Researcher: An arginine on a target loop sits among aspartates and a phenylalanine from the binder. The target is a 2'-5' RNA ligase superfamily protein from Sphingobacterium, and the binder is a 92-residue minibinder.

Target: MEKMQISIVFQPCENGVRFVASLKQAAYRLLEASYSSYRSIAHISICNLLLSEREVDVIVRRLREGLKYEHSQHVYFDRFASYPSSGTLYMAPTVYARNFLKGKIRKIAEEIRQVVPVRPSADPHLTIGRGLEKDDLERLTNAAVFQQIDFDFFCNGILLRKFNPEKKHYEPLLEIPFGGEERPDAAGGQLALPFT

Starting binder: MTFDFSKFSSAEEFFDFLEKSGLGDPESAWQAFQQAAVAYDSASGQRRKLLKDIAHELMKEMLRMVRAGEAPEDVSEELLDDVFDIYDSLPV

In silico complex, binder last:
Amino acid sequence: MEKMQISIVFQPCENGVRFVASLKQAAYRLLEASYSSYRSIAHISICNLLLSEREVDVIVRRLREGLKYEHSQHVYFDRFASYPSSGTLYMAPTVYARNFLKGKIRKIAEEIRQVVPVRPSADPHLTIGRGLEKDDLERLTNAAVFQQIDFDFFCNGILLRKFNPEKKHYEPLLEIPFGGEERPDAAGGQLALPFT
Amino acid sequence: MTFDFSKFSSAEEFFDFLEKSGLGDPESAWQAFQQAAVAYDSASGQRRKLLKDIAHELMKEMLRMVRAGEAPEDVSEELLDDVFDIYDSLPV
């Protein structure tokens, strides 16, 4: 059976995607060159998997059921940071947002692990650029535009992306919302529905 | 091909091995990266650090090859970016 490369991410709304694209354009202008991740759509990676069609179907079914009780929340970012060894510049979530994101990643990984092994992200982050040379990374981290940030987006679900080997990029496959439903043993007449 | 990372004490030694063995081609580099990333999951201490260093240097080489048009057709910058998002997030 043919396997598919699947990426599972948190993706900001369109306005958030455009904001991150503007930061990438600022980095492009400062470096006067394209760099790794310049054209990627803003996202926070959860995990990457190599799956058969059947495995995708099972995982999607489990995630739809498992996430229907999960609540949505705004996630905030308050600083730029780097992984110097790989030349990565990223937006870091606040401690509060990081804890929320890690909790969602743990729940998602638990559901996937019932089907296949998974190596989930341990440090949720939003990459601006990767593979930067040392001088370029220093130039970006010293630039005014990357000294502080006040960015947030409403995190209301996950996006599964499928890699298209002919086009050499990921395409959206499907979205799975956090349902916001109350668990049966916690129900008190309050209905927690996902945003539409 | 299967790589035995236990024979090396640094990423530089591993890269020297690749070059001397005629395994500096893009397909061999991609296979080496994938195996180093998997071995990282079960490693600890100095071995874990070594495997992360090897994977980082292979990542840089793969990115260079992709941007130069030298990489295998089924490897792209976007695929590497997503794989490395996870790898960057892991502890040393």

How do they meet?

Modeller: That arginine is R130. The binder's helix 4 runs past it and across the target's strands, while helix 2 reaches another target arginine, R119. All structures and binding effects here are computed, with no experimental test.

Researcher: What happens with M59→L in helix 3, plus E78→R and F84→L in helix 4?

Modeller: This mutant is predicted to bind far worse. Originally, M59 rests on target S86, F84 on R130, and E78 on H169 and Y170, with a hydrogen bond to the Y170 backbone. The mutant has no reliable placement, so its contacts are unknown and no single substitution can be blamed.

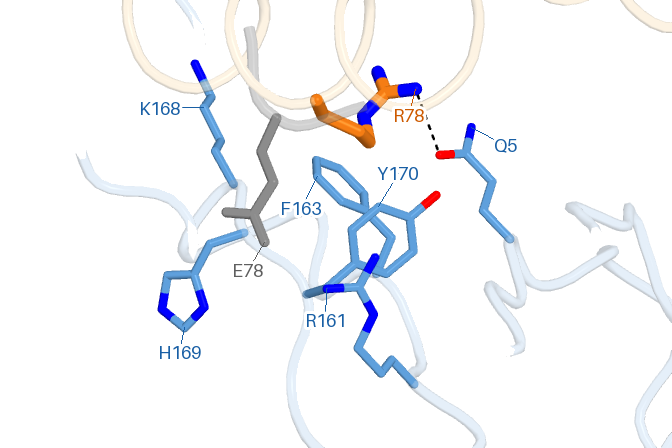
E78→R near target H169 and Y170, with the old side chain gray, the new one orange and target residues blue. In every panel, a dashed line is a polar contact in that particular model; the description keeps to bonds found in a majority of the models.

Researcher: And L63→F in helix 3, with D82→K and I86→L in helix 4?

Modeller: Predicted affinity drops sharply, with no dependable pose. In the starting design, D82 forms a salt bridge with target R161 and hydrogen bonds to S7 and N48. I86 lies against target S45, C47, R119 and S121, while L63 hardly reaches the target. Lysine may be repelled by R161.

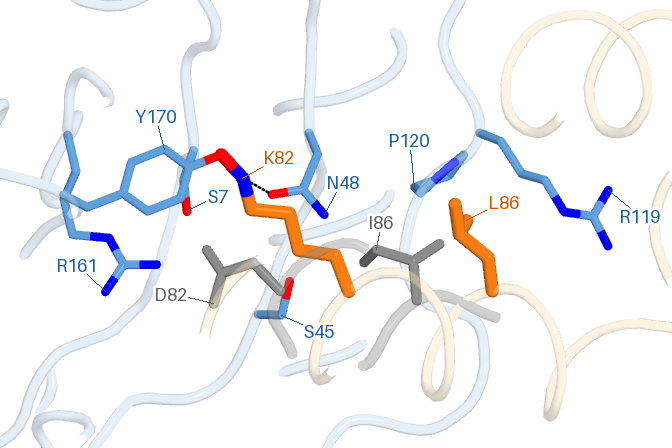
D82→K and I86→L near target S7, N48, R119 and R161.

Researcher: How about E78→D and Y87→E, both in helix 4?

Modeller: The pair is predicted to be helpful, and both carry into the running best. The shorter D78 keeps the bond to the target's Y170 backbone and the contact with H169, though it stops packing on Y170. Y87 has no consistent partner, whereas E87 forms a salt bridge with R119. That pairing may contribute, even as binder I86 and L90 lose contact with R119.

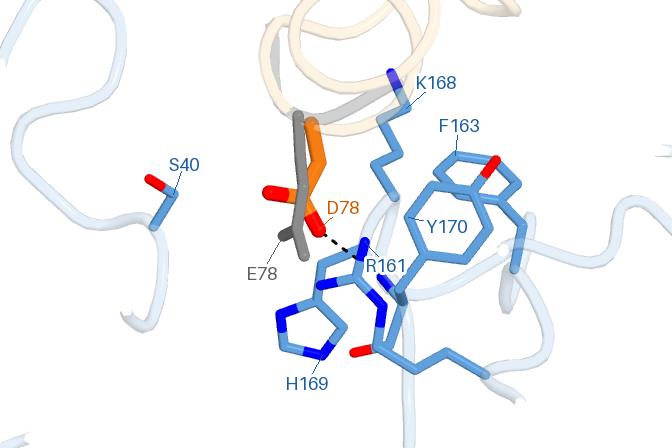
E78→D beside target H169 and Y170.

Researcher: From there, what do F84→Y and E87→D do in the same helix?

Modeller: They are predicted to be very harmful. In the running best, F84 lies against target R130 and E87 pairs with R119. An added hydroxyl might fit poorly, or the shorter acid might fall short, but the mutant's position is too uncertain to tell.

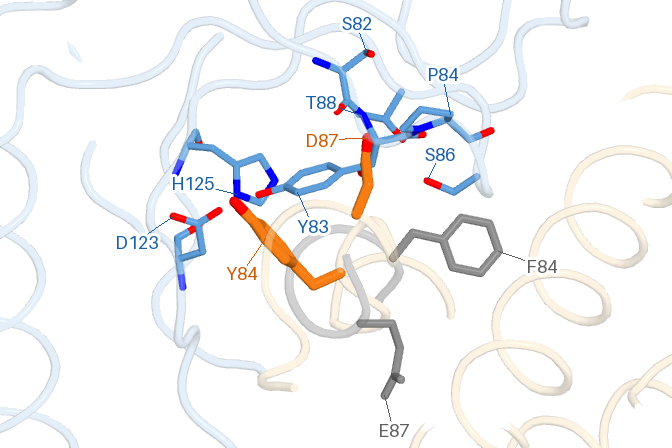
F84→Y and E87→D laid onto the earlier design's pose, with target Y83, S86, T88 and H125.

Researcher: What about R67→M in helix 3, D82→N, and P91→I in the tail?

Modeller: Predicted binding is much worse, and no convincing pose emerges. R67 normally hydrogen-bonds to the target's G131 backbone, which methionine's side chain cannot do, and P91 only brushes A122. Asparagine keeps roughly the shape of D82 but lacks the charge that pairs with target R161, a possible cost.

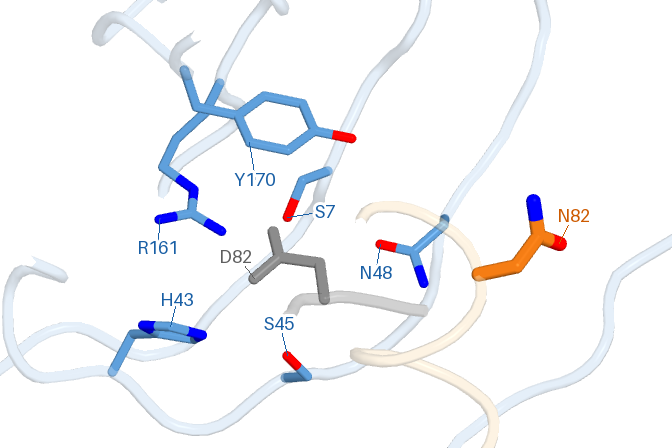
D82→N laid onto the earlier design's pose, near target S7, H43, N48 and R161.

Researcher: Suppose helix 4 takes E77→D, D82→Y and I86→M.

Modeller: Expect a large decrease in predicted affinity. In the running best, E77 grazes target S36 and S37, I86 sits against C47 and S121, and D82 bonds to S7, H43, N48 and R161. A bulky, neutral tyrosine may not suit that polar site, though the mutant offers no trustworthy contacts to check.

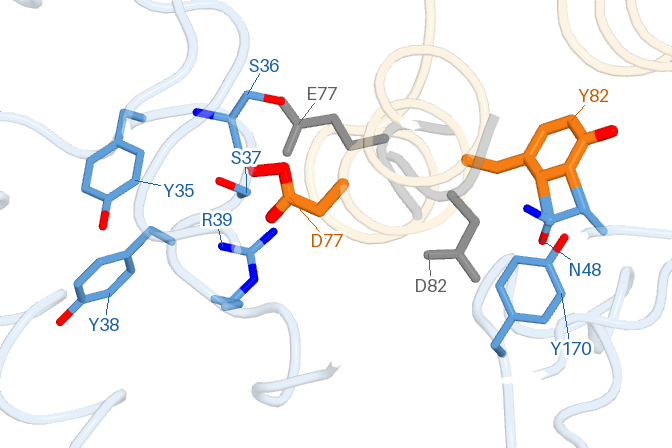
D82→Y and E77→D with target S36, S37, N48 and Y170.

Researcher: And D88→Y with S89→F, at the end of helix 4?

Modeller: These are predicted to do substantial harm, leaving the binder without a settled pose. D88 hydrogen-bonds to target S86 and T88 and pairs with R130. S89 tucks against the loop from S121 to D123, bonding to S121 and the A122 backbone. Large rings plausibly crowd out these close polar contacts.

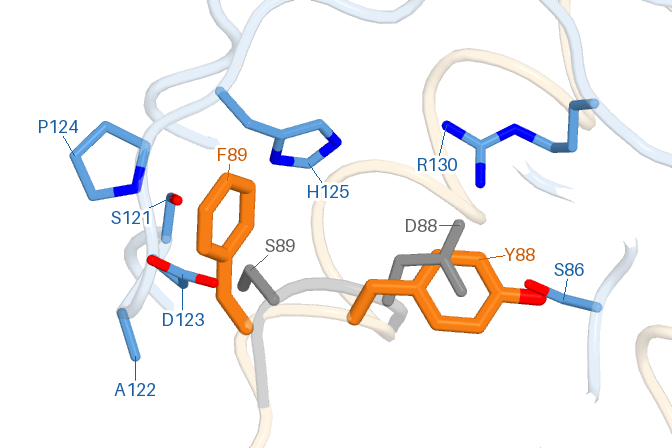
S89→F and D88→Y near target S86, S121, A122 and R130.

Researcher: What about I86→L with D88→S?

Modeller: The mutant is predicted to bind much worse, and the binder shifts. L86 touches target R119 instead of C47 and S121. S88 still meets Y83 but loses the aspartate's bonds to target S86, T88 and R130. Serine may be too short, and it lacks the charge. New helix 2 contacts with target Q5, F163 and K168 apparently do not compensate.

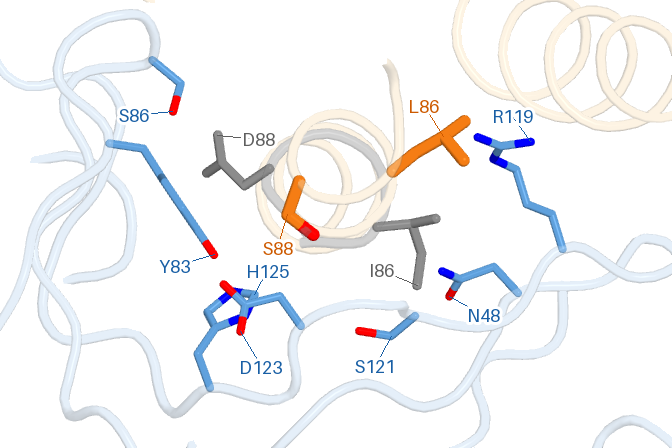
D88→S and I86→L with target Y83, S86, R119 and S121.

Researcher: How does E57→T in helix 3 fare with D82→L?

Modeller: Predicted affinity falls steeply, and the placement is unreliable. E57 has no lasting target contact, while leucine cannot make D82's side-chain bonds to target S7, H43 and R161. Lysine, asparagine, tyrosine and leucine here all accompany large losses, suggesting that aspartate matters, although none is changed alone.

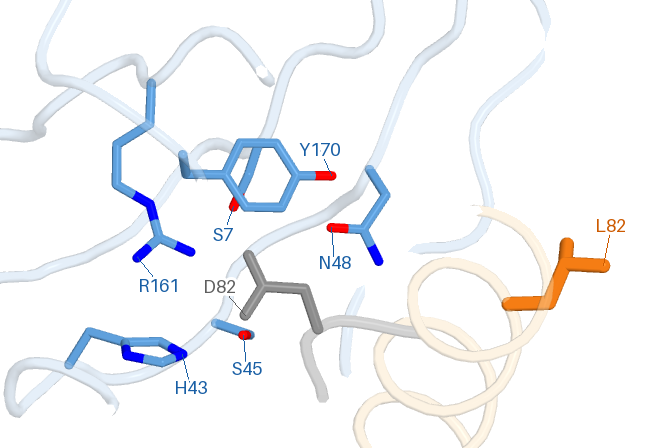
D82→L laid onto the earlier design's pose, near target S7, H43 and R161.

Researcher: What of Y40→H and D41→E in helix 2, with E87→Y?

Modeller: Predicted affinity increases greatly, and all three enter the running best. Where Y40 only skims target R119, H40 hydrogen-bonds to it. D41 pairs with R119, but the longer E41 reaches R113 for a salt bridge while lying against R119. Binder W30 also settles onto target Q5, N48 and L49.

Restoring Y87 gives up its salt bridge to R119, so that bridge is dispensable here. Some hydrogen bonds go too, including binder D82 to target S7. Better seating of helix 2 may explain the gain, but the substitutions cannot be credited separately.

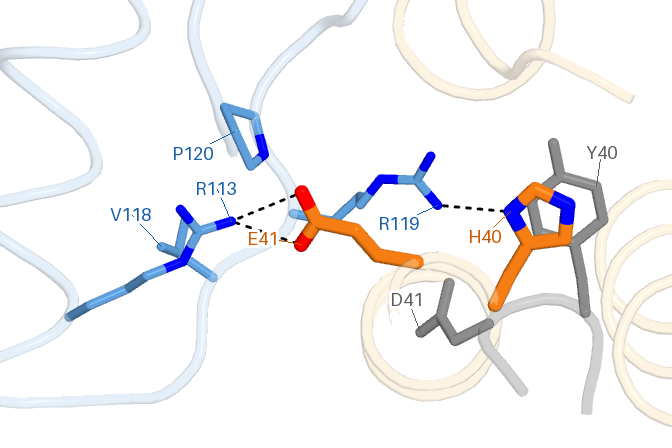
D41→E and Y40→H beside target R113 and R119.

Researcher: On that design, what do D85→N in helix 4 and L90→E just beyond it do?

Modeller: They are predicted to be strongly harmful, with no credible pose. D85 hydrogen-bonds to target H43, S45 and T127, and L90 rests on R119. Asparagine turns an accepting oxygen into a donor group, which could upset that network, while glutamate gives up leucine's nonpolar surface.

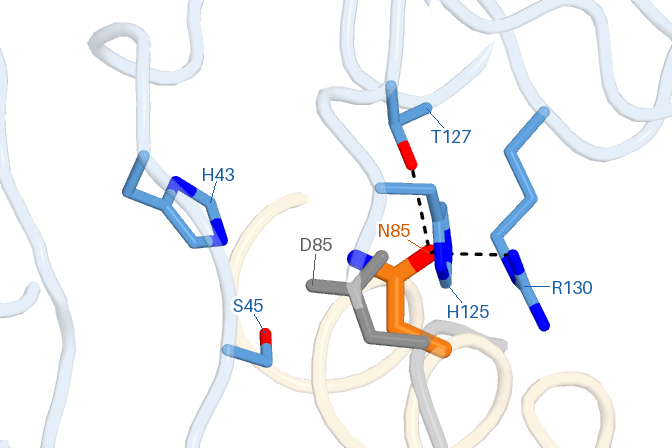
D85→N near target H43, S45 and T127.

Researcher: And V75→E, L80→W and F84→L along helix 4?

Modeller: This mutant is predicted to bind far worse and cannot be placed with confidence. In the running best, V75 touches target K168, L80 touches R130, and F84 covers S86, R130 and G131. Resizing both nonpolar neighbours of R130 may spoil the fit around it.

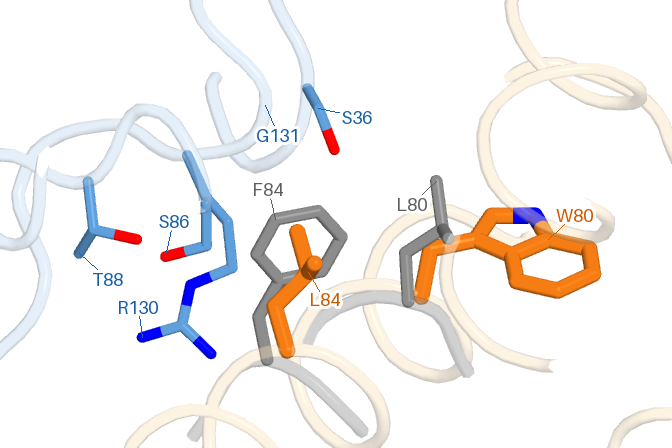
F84→L and L80→W around target S86, R130 and G131.

Researcher: What about V75→I, L79→I and L80→M in that helix?

Modeller: Predicted affinity decreases sharply. I75 loses target K168, I79 keeps F163 but loses Y170, and M80 leaves R130 and just brushes S36. Binder W30 also loses its patch, despite new hydrogen bonds from E77 to the target backbone. All three stay nonpolar, so shape seems to matter.

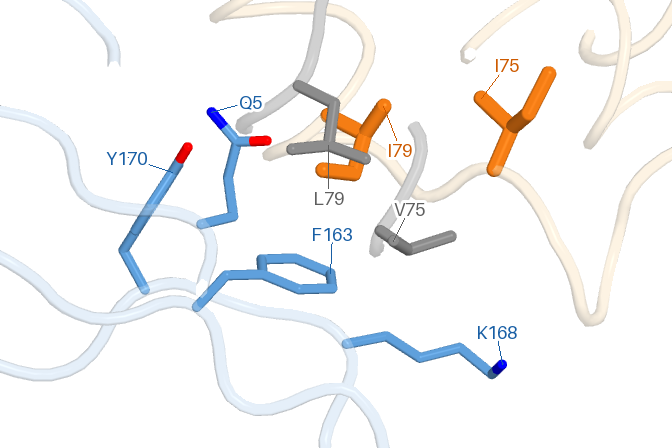
L79→I and V75→I near target F163, K168 and Y170.

Researcher: How do H40→F and E41→F in helix 2 go with V75→L?

Modeller: The combination is predicted to be very harmful. F40 loses the hydrogen bond to target R119, and F41 still touches R119 but cannot pair with R113. L75 loses K168. The binder moves, bringing H56 onto target S85 and S86 and taking W30 off its patch. Nonpolar rings seem a poor exchange for polar partners to these arginines.

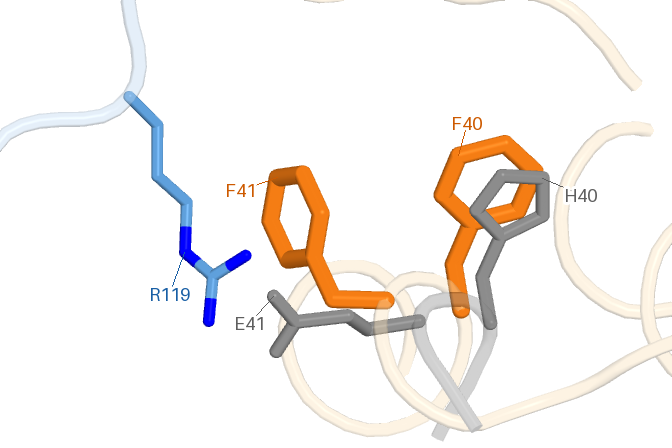
E41→F and H40→F beside target R119, with the old binder laid onto the new pose.

Researcher: And V75→D with F84→D?

Modeller: Predicted binding is again much worse. D75 still touches target K168, but D84 leaves S86, R130 and G131 to touch Y83 and hydrogen-bond to T88. The pose changes, and helix 2 loses contacts with target L49, V118 and R119. Neither new acid forms a salt bridge, so nearby positive charge appears insufficient reason to replace a packing residue.

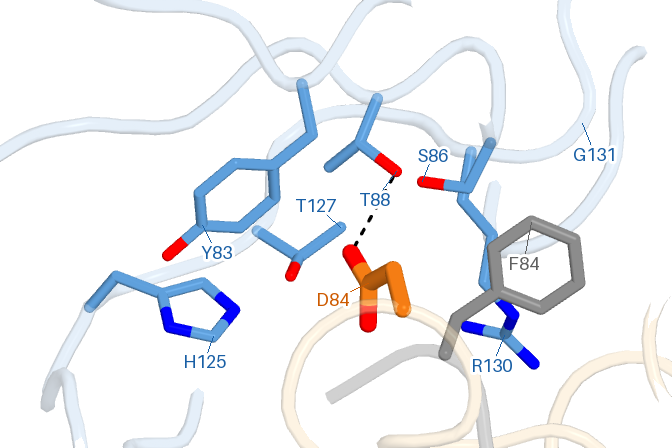
F84→D among target Y83, S86, T88 and R130.

Researcher: Which design comes out best overall?

Modeller: The one carrying Y40→H, D41→E and E78→D, with Y87 restored. It is predicted to bind far better than the start, with a confidently modelled interface.

Final binder: MTFDFSKFSSAEEFFDFLEKSGLGDPESAWQAFQQAAVAHESASGQRRKLLKDIAHELMKEMLRMVRAGEAPEDVSEDLLDDVFDIYDSLPV

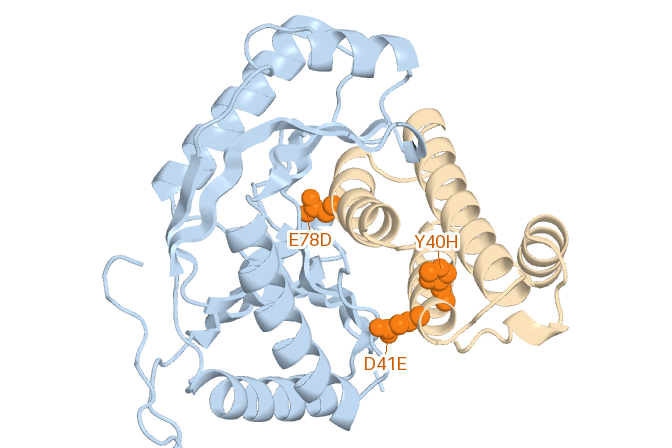
The final complex, with the target pale blue, the binder pale orange and side chains that differ from the start as orange spheres.

Researcher: What does this target want from a binder?

Modeller: The predictions favor small polar residues along helix 4: D78 at the target's Y170 backbone, D81 at R130, D82 at N48 and Y170, D85 at H43, S45 and T127, D88 at S86 and T88, and S89 at A122. Between them, they favor well-fitted nonpolar side chains: V75 on target K168, L79 on F163 and Y170, L80 and F84 on R130, and I86 on S121. On helix 2, they favor H40 for target R119, the longer acid E41 for R113, and W30 against Q5, N48 and L49.

Since every mutant combines substitutions, these preferences are inferences. They argue against removing the charge at binder positions 82, 85 and 88, placing large rings at 88 and 89, swapping 40 and 41 for phenylalanines, or reshaping the nonpolar residues of helix 4, even conservatively.